A helical lysine stood out at the binding site, where the starting binder approached it with charged, aromatic and backbone groups at once. It belonged to the target, a type II toxin-antitoxin system RelE/ParE family toxin from a Thermoproteota archaeon, and the binder was a 78-residue miniprotein. All structures were computed, and every verdict on binding came from a prediction about the interface rather than a measurement.

Target sequence: MNERPKFKLFATESFLKDLERVPKEVKRRIKQRIQEIREDPFREERVREYKNVFKTRIGDYRLAYRVEEDSIILIIVEKRGKIYEELKRRLKGH

Starting binder sequence: EEIIVGNFEIYVDEINGEYYLTLIDRKTGNELRFKYIDDVDEAKELVKIFLEEQGEIGLATLILTAVEFILEDPLEQQ

The lysine was target Lys31. The binder's first strand paired with the target strand through backbone hydrogen bonds from Ile4 to target Leu9 and Ala11. Its second helix lay across target Glu13, Leu16, Leu19 and Glu20 and ended beside Lys31. Each mutant carried substitutions in the binder and was compared with the best design so far, initially the starting sequence.

For Leu62→Met, predicted binding to the target got worse. Leu62, in the second helix, had rested against target Glu13, Leu16 and Lys17. Methionine kept Glu13 and Leu16 but left Lys17, while binder Thr65 gained contact with Leu16. The long, flexible side chain may have suited this partly charged surface poorly, although the contacts alone did not establish a cause. Leucine was retained.

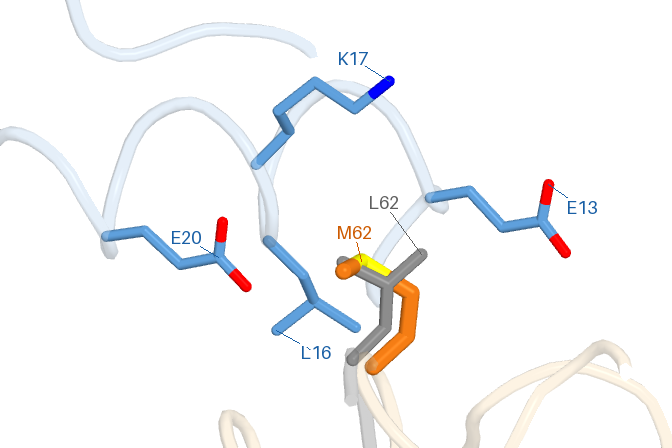
Leu62→Met beside target Glu13, Leu16, Lys17 and Glu20, with the old side chain in gray, the new one in orange and target residues in blue. Each close-up shows one of several predicted models, with close polar atoms joined by dashes; the description keeps to bonds found in a majority of the models.

Introduced into the best design so far, Asp73→Ser produced no net change in predicted binding. In the loop after the second helix, aspartate and serine alike only grazed target Arg28. The negative charge apparently contributed little in this pose, and the substitution was not kept.

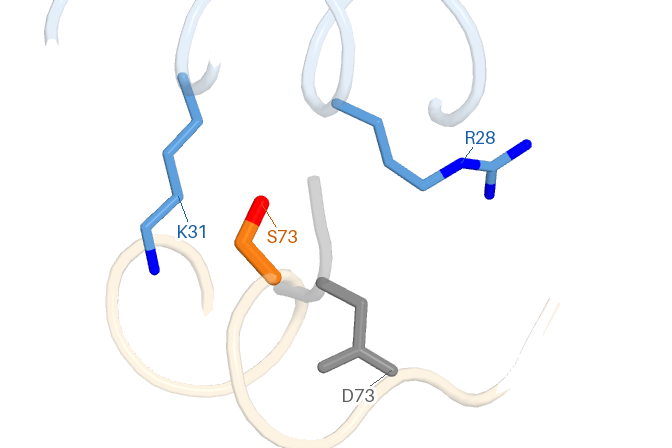
Asp73→Ser with target Arg28 and Lys31.

The complex bearing Ile70→Met was predicted to be about as tight as that of the best design so far. This residue, at the end of the second helix, hydrogen-bonded to target Lys31 through its backbone, which methionine could do equally well. Binder Pro74 lost contact with target Gln32 at no evident cost. Isoleucine stayed.

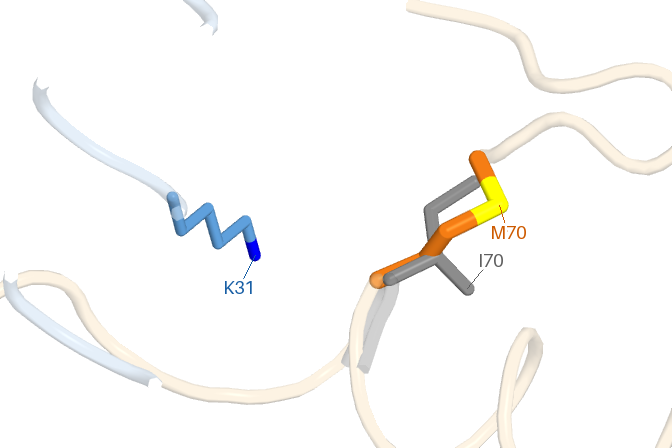
Ile70→Met with target Lys31.

Following Val5→Pro, the binder was expected to bind much less tightly. Val5, in the first strand, had touched target Leu16, but the mutant could not be placed reliably on the target. Proline lacks an amide hydrogen and restricts the backbone, so it plausibly distorted the strand pairing made by neighbouring Ile4. The mutant was discarded.

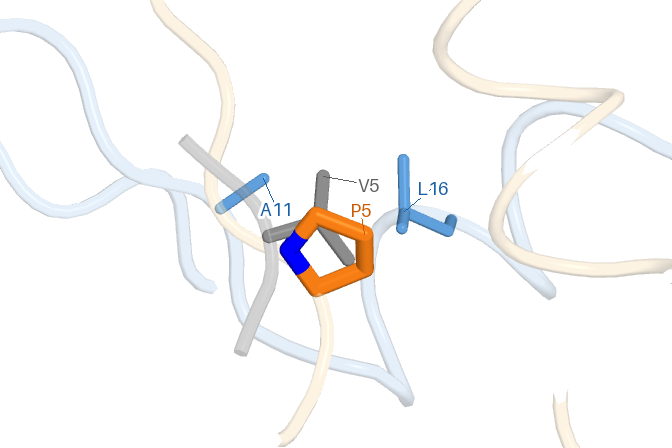
Val5→Pro with target Ala11 and Leu16.

Given Glu1→Asp/Ile70→Val, the binder was predicted to bind no differently. The N-terminal glutamate had formed a salt bridge with target Lys31 and a hydrogen bond with Gln35, whereas the shorter aspartate paired with target Arg38. Val70 preserved the backbone bond to Lys31. One ion pair may simply have replaced another, and neither substitution was adopted.

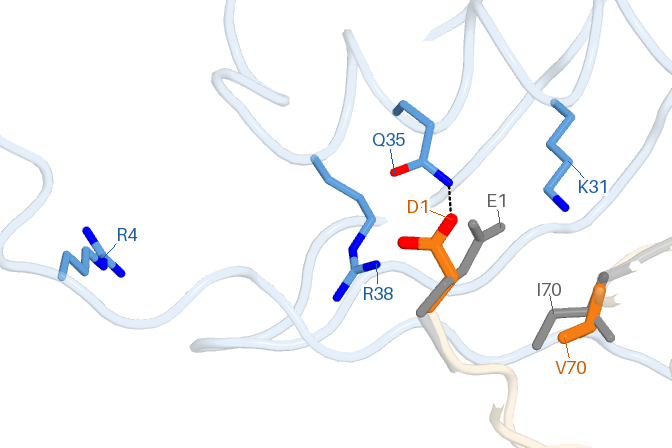
Glu1→Asp/Ile70→Val with target Arg4, Lys31, Gln35 and Arg38.

The computed verdict on Glu72→Lys was a large loss of binding. Loop residue Glu72 had lain against target Lys24 and Arg28, with its backbone bonded to Lys31. Lysine gave up these contacts and brought a positive charge near Lys24. Binder Thr65 and Pro74 also came away from target Leu19 and Gln32, respectively. Repulsion from this basic patch was the likely cause, and glutamate was retained.

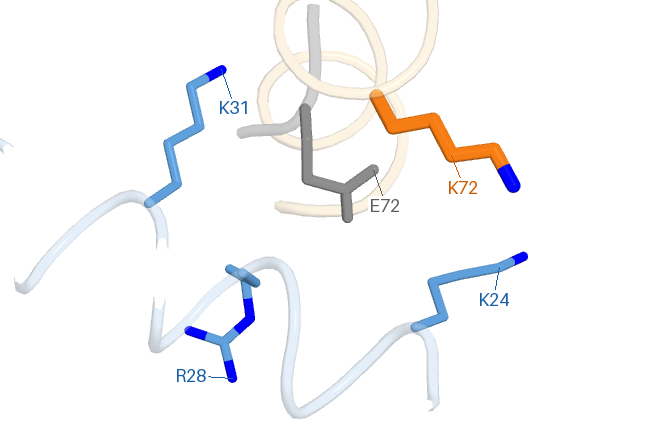
Glu72→Lys with target Lys24, Arg28 and Lys31.

With Glu1→Met, predicted binding improved. Methionine gave up the salt bridge to target Lys31 and the hydrogen bond to Gln35, and instead nestled among target Leu9, Lys31, Ile34 and Gln35. Covering these nonpolar surfaces, including the hydrocarbon stem of the lysine, was probably worth more than an exposed ion pair. Binder Ile3, Thr65 and Pro74 loosened from target Ala11, Leu19 and Gln32, respectively, yet the mutant became the best design so far.

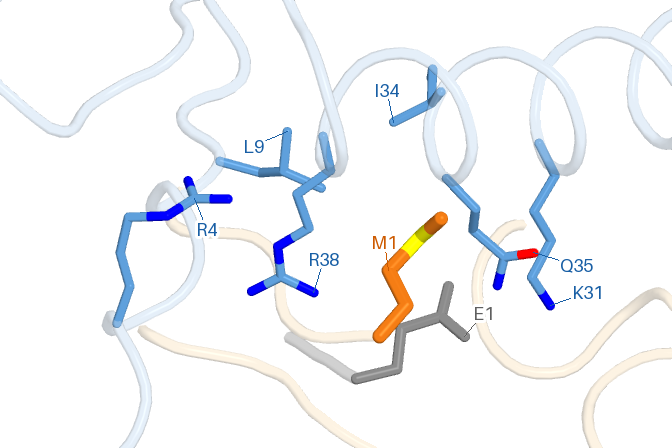
Glu1→Met with target Arg4, Leu9, Lys31, Ile34, Gln35 and Arg38.

Placed in this Met1 design, Arg26→Tyr left computed binding essentially unchanged. The loop arginine had sat near the similarly charged target Lys8, and tyrosine made no consistent contact with the target. Removing the possible repulsion brought no benefit, suggesting that it had been weak. Arginine stayed.

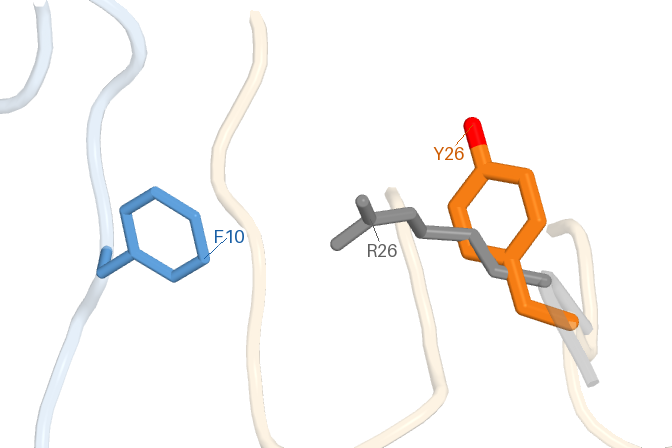
Arg26→Tyr with target Phe10.

The complex bearing Glu2→Asp/Leu62→Ile was modelled as no tighter or looser than that of the best design so far. In the first strand, Asp2 maintained the salt bridge that Glu2 had made with target Arg38. Ile62 still touched target Leu16 and Lys17 but no longer Glu13. Both substitutions conserved the side-chain chemistry, consistent with the outcome, and neither was carried forward.

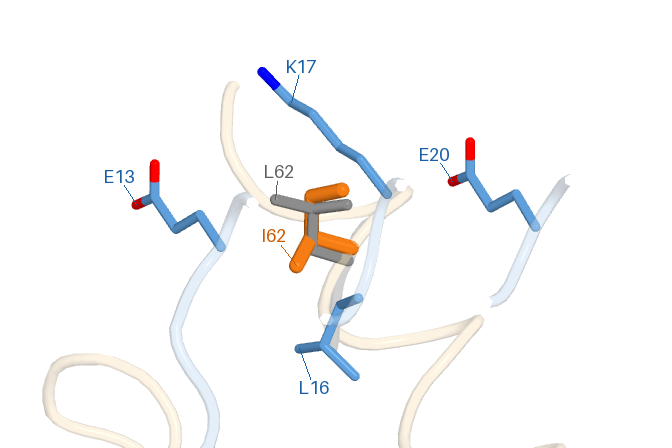
Leu62→Ile with target Glu13, Leu16, Lys17 and Glu20.

After Leu62→Ser, the binder was expected to bind more tightly. Where leucine had leaned on target Glu13, Leu16 and Lys17, serine only brushed Glu13 and Leu16. Binder Thr65 shifted its packing from target Glu20 to Leu16. Since methionine and isoleucine had brought no gain here, a small polar residue may have suited the charged surroundings better or let the helix settle, though the contacts did not show this directly. Ser62 joined Met1 in the best design so far.

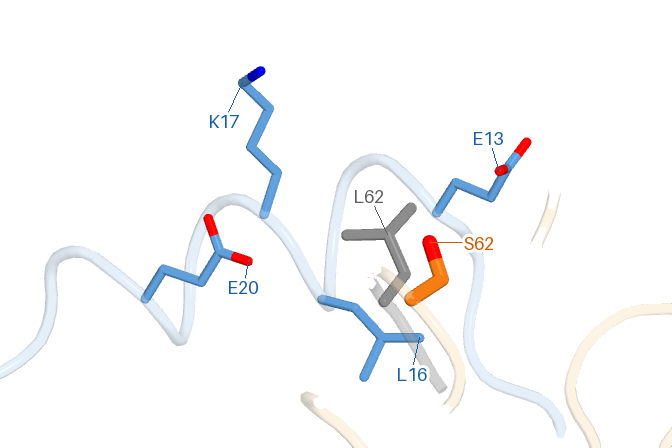
Leu62→Ser with target Glu13, Leu16, Lys17 and Glu20.

When the binder was given Glu2→Gln/Thr65→Tyr, it was predicted to bind about as before. Glu2, by then only loosely near target Leu9 and Arg38, gave way to a glutamine that hydrogen-bonded to the Leu9 backbone. In the second helix, Tyr65 spread over target Leu16, Lys17 and Glu20 but lost threonine's hydrogen bond to Glu20. Binder Ser62 moved against target Glu13, while binder Glu68 came near the equally negative target Glu20. Gains and losses may have cancelled, and the pair was not kept.

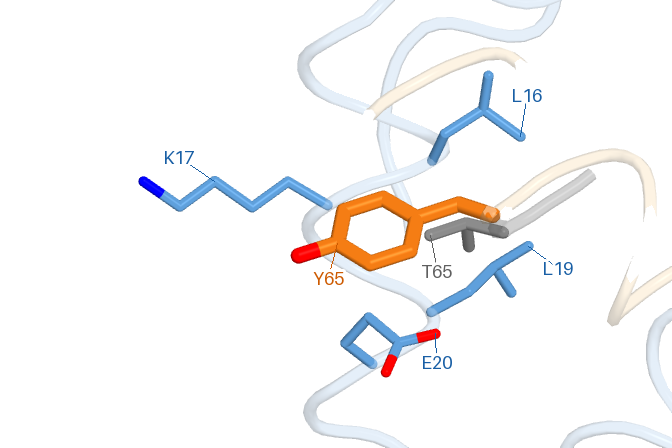
Thr65→Tyr with target Leu16, Lys17, Leu19 and Glu20.

The prediction for Ile3→Gln was a large drop in binding. Ile3, in the first strand, had made only light contact with target Leu9 and Ala11. Glutamine skimmed these as well as target Leu16 and Leu74, and binder Met1 lost contact with target Gln35. Such small changes hardly explained the size of the drop, but a polar amide in nonpolar surroundings, replacing a good strand former, was a plausible liability. Isoleucine was retained.

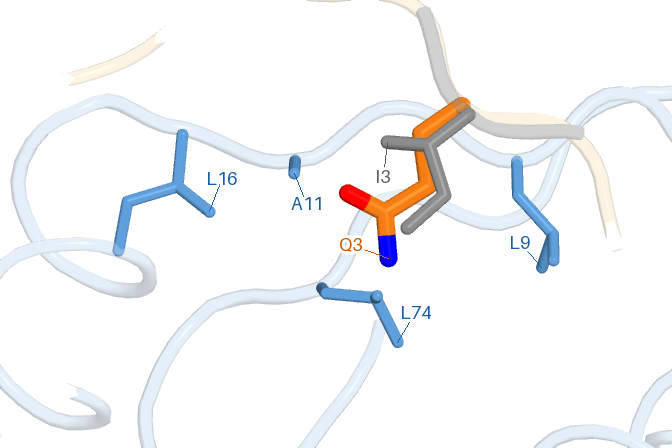
Ile3→Gln with target Leu9, Ala11, Leu16 and Leu74.

As for Ile70→Leu, predicted binding stayed about where it was. The backbone bond to target Lys31 persisted, as it had with methionine and valine, suggesting that the exact nonpolar side chain mattered little. Binder Ser62 gained contact with target Leu16, and binder Met1 lost it with target Ile34. The substitution was not adopted.

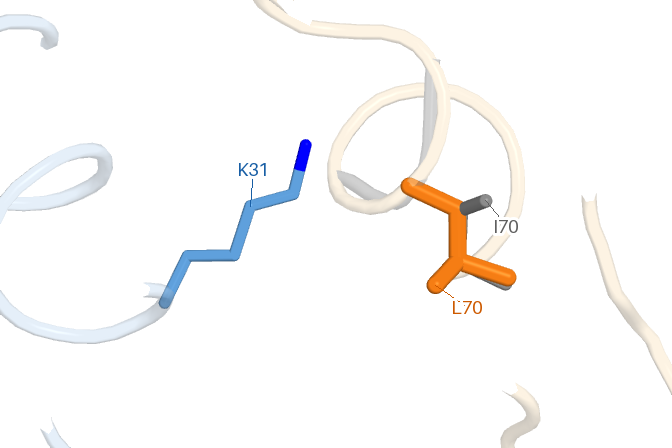
Ile70→Leu with target Lys31.

Introduced into the best design so far, Phe69→Asp produced a severe loss of predicted binding. Near the end of the second helix, the phenylalanine ring had sat among target Leu19, Lys27, Lys31 and Ile34, with its backbone bonded to Lys31. No dependable pose emerged for the mutant. Despite the nearby lysines, this pocket probably called for a large nonpolar group, which a short carboxylate could not supply. Phenylalanine stayed.

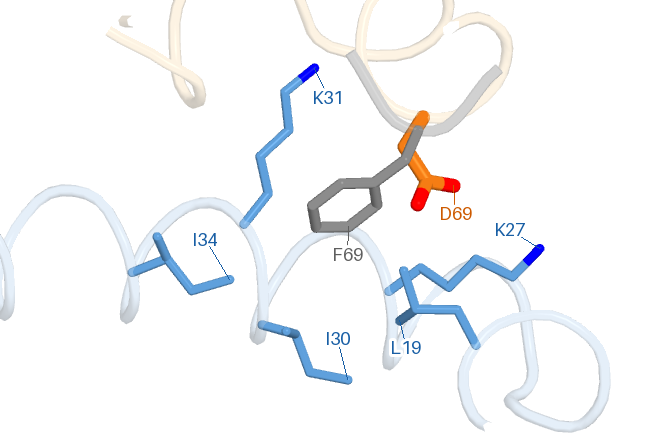
Phe69→Asp, laid onto the earlier design's pose, with target Leu19, Lys27, Ile30, Lys31 and Ile34.

The complex bearing Ala66→Tyr was predicted to be far looser than that of the best design so far. Both side chains touched target Leu16 from the second helix. Binder Thr65 lost its contact with Leu16, although Ser62 gained one and binder Ile3 pressed against target Phe10 and Ala11. The ring was probably too bulky for the space, forcing a rearrangement that the added contacts did not repay. The mutant was discarded.

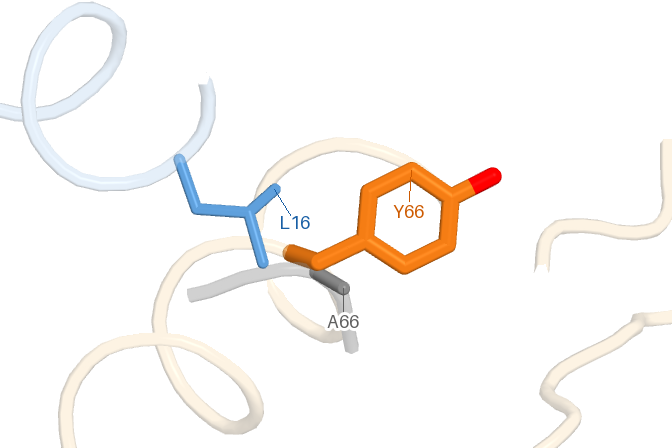
Ala66→Tyr with target Leu16.

Following Thr65→Val/Pro74→Val, the binder was expected to hold the target more tightly. Val65 traded threonine's hydrogen bond to target Glu20 for packing against it, and still touched Leu16. Loop position 74 had no lasting target contact before or after. However, binder Glu72 and Asp73 formed salt bridges with target Lys27 and Lys24, respectively, and Ser62 met target Glu13. Either a more nonpolar helix face or a loop freed of proline could have helped, and the effects were not separated. Both substitutions entered the best design so far.

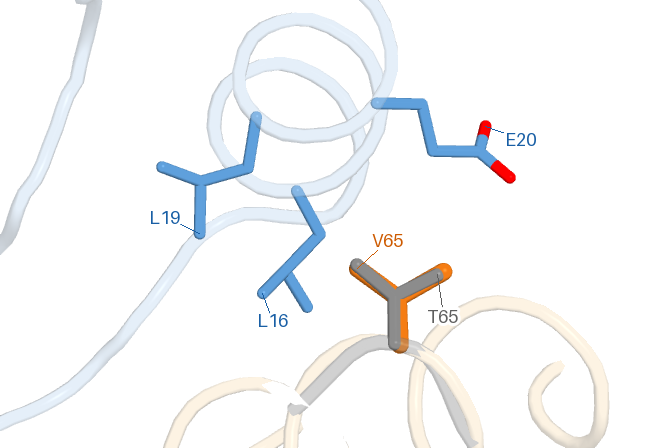
Thr65→Val with target Leu16, Leu19 and Glu20.

Given Val65→Ile, the binder was predicted to bind much as it had. Isoleucine touched the same target residues, Leu16 and Glu20, so its extra carbon apparently added little. Binder Arg26 drifted from target Lys8 without evident benefit. Valine was retained.

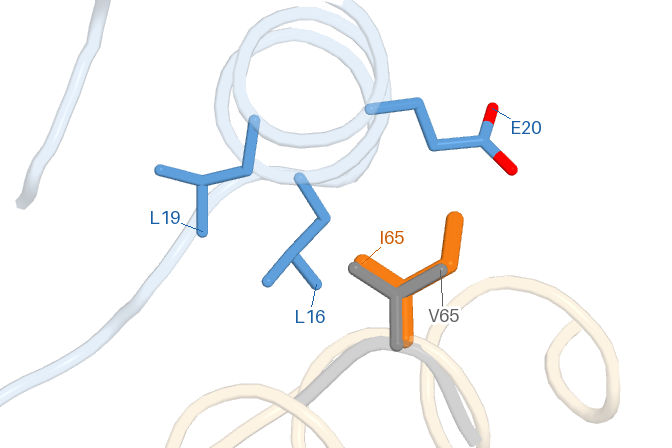
Val65→Ile with target Leu16, Leu19 and Glu20.

The computed verdict on Arg26→Glu was no appreciable change in binding. Reversing the charge removed the possible repulsion from target Lys8, but glutamate found no stable partner on the target. As with tyrosine, this suggested that the loop position was peripheral, and arginine stayed.

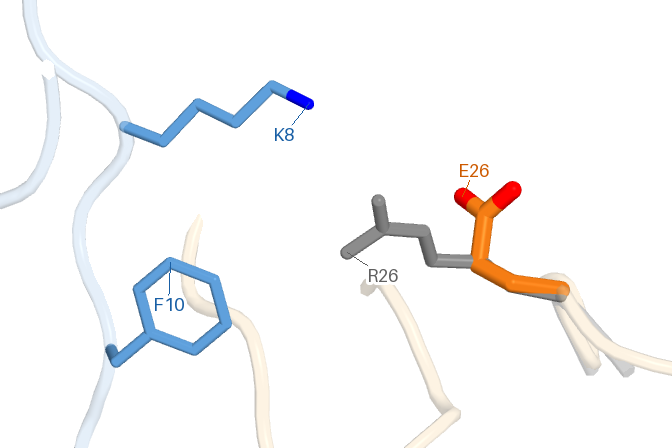
Arg26→Glu with target Lys8 and Phe10.

The best design overall carried Glu1→Met/Leu62→Ser/Thr65→Val/Pro74→Val. It was predicted to bind far better than the starting binder, with a confidently modelled interface. In that model, binder Ser62 hydrogen-bonded to target Glu13, and binder Asp73 formed salt bridges with target Lys24 and Arg28.

Final binder sequence: MEIIVGNFEIYVDEINGEYYLTLIDRKTGNELRFKYIDDVDEAKELVKIFLEEQGEIGLATSILVAVEFILEDVLEQQ

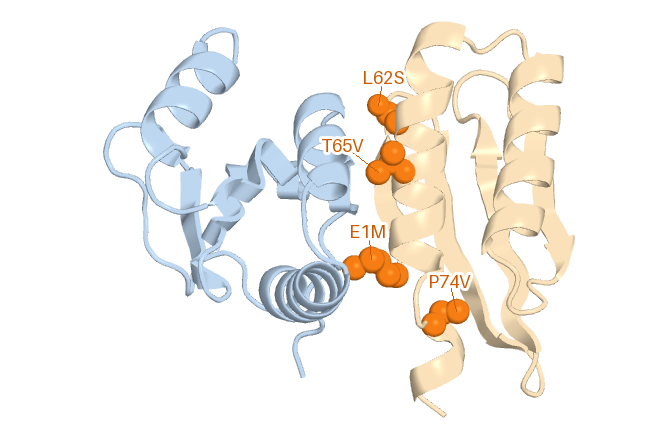
The whole final complex, with the target in pale blue, the binder in pale orange and side chains that differ from the start as orange spheres.

Taken together, the predictions favored a binder that paired a strand with target Leu9 through Ala11 and covered the adjoining nonpolar surface. In the strand, this meant nonpolar, strand-forming residues at binder positions 3 to 5, preceded by Met1 against target Lys31 and Ile34. In the helix, it meant Phe69 in the pocket formed by target Leu19, Lys27, Lys31 and Ile34, a small Ala66 over target Leu16, and a small polar Ser62 beside target Glu13. Valine or isoleucine served at position 65, although valine's gain was seen only together with Val74. Beyond the helix, the models favored backbone hydrogen bonds to target Lys31 and an acidic loop, particularly Glu72, facing target Lys24, Lys27 and Arg28.

Binder positions 2, 26, 70 and 73 appeared tolerant of the substitutions tried. The predictions argued against methionine at position 62, and strongly against a polar amide at 3, proline at 5, a bulky ring at 66, a short acid at 69 and a positive charge at 72.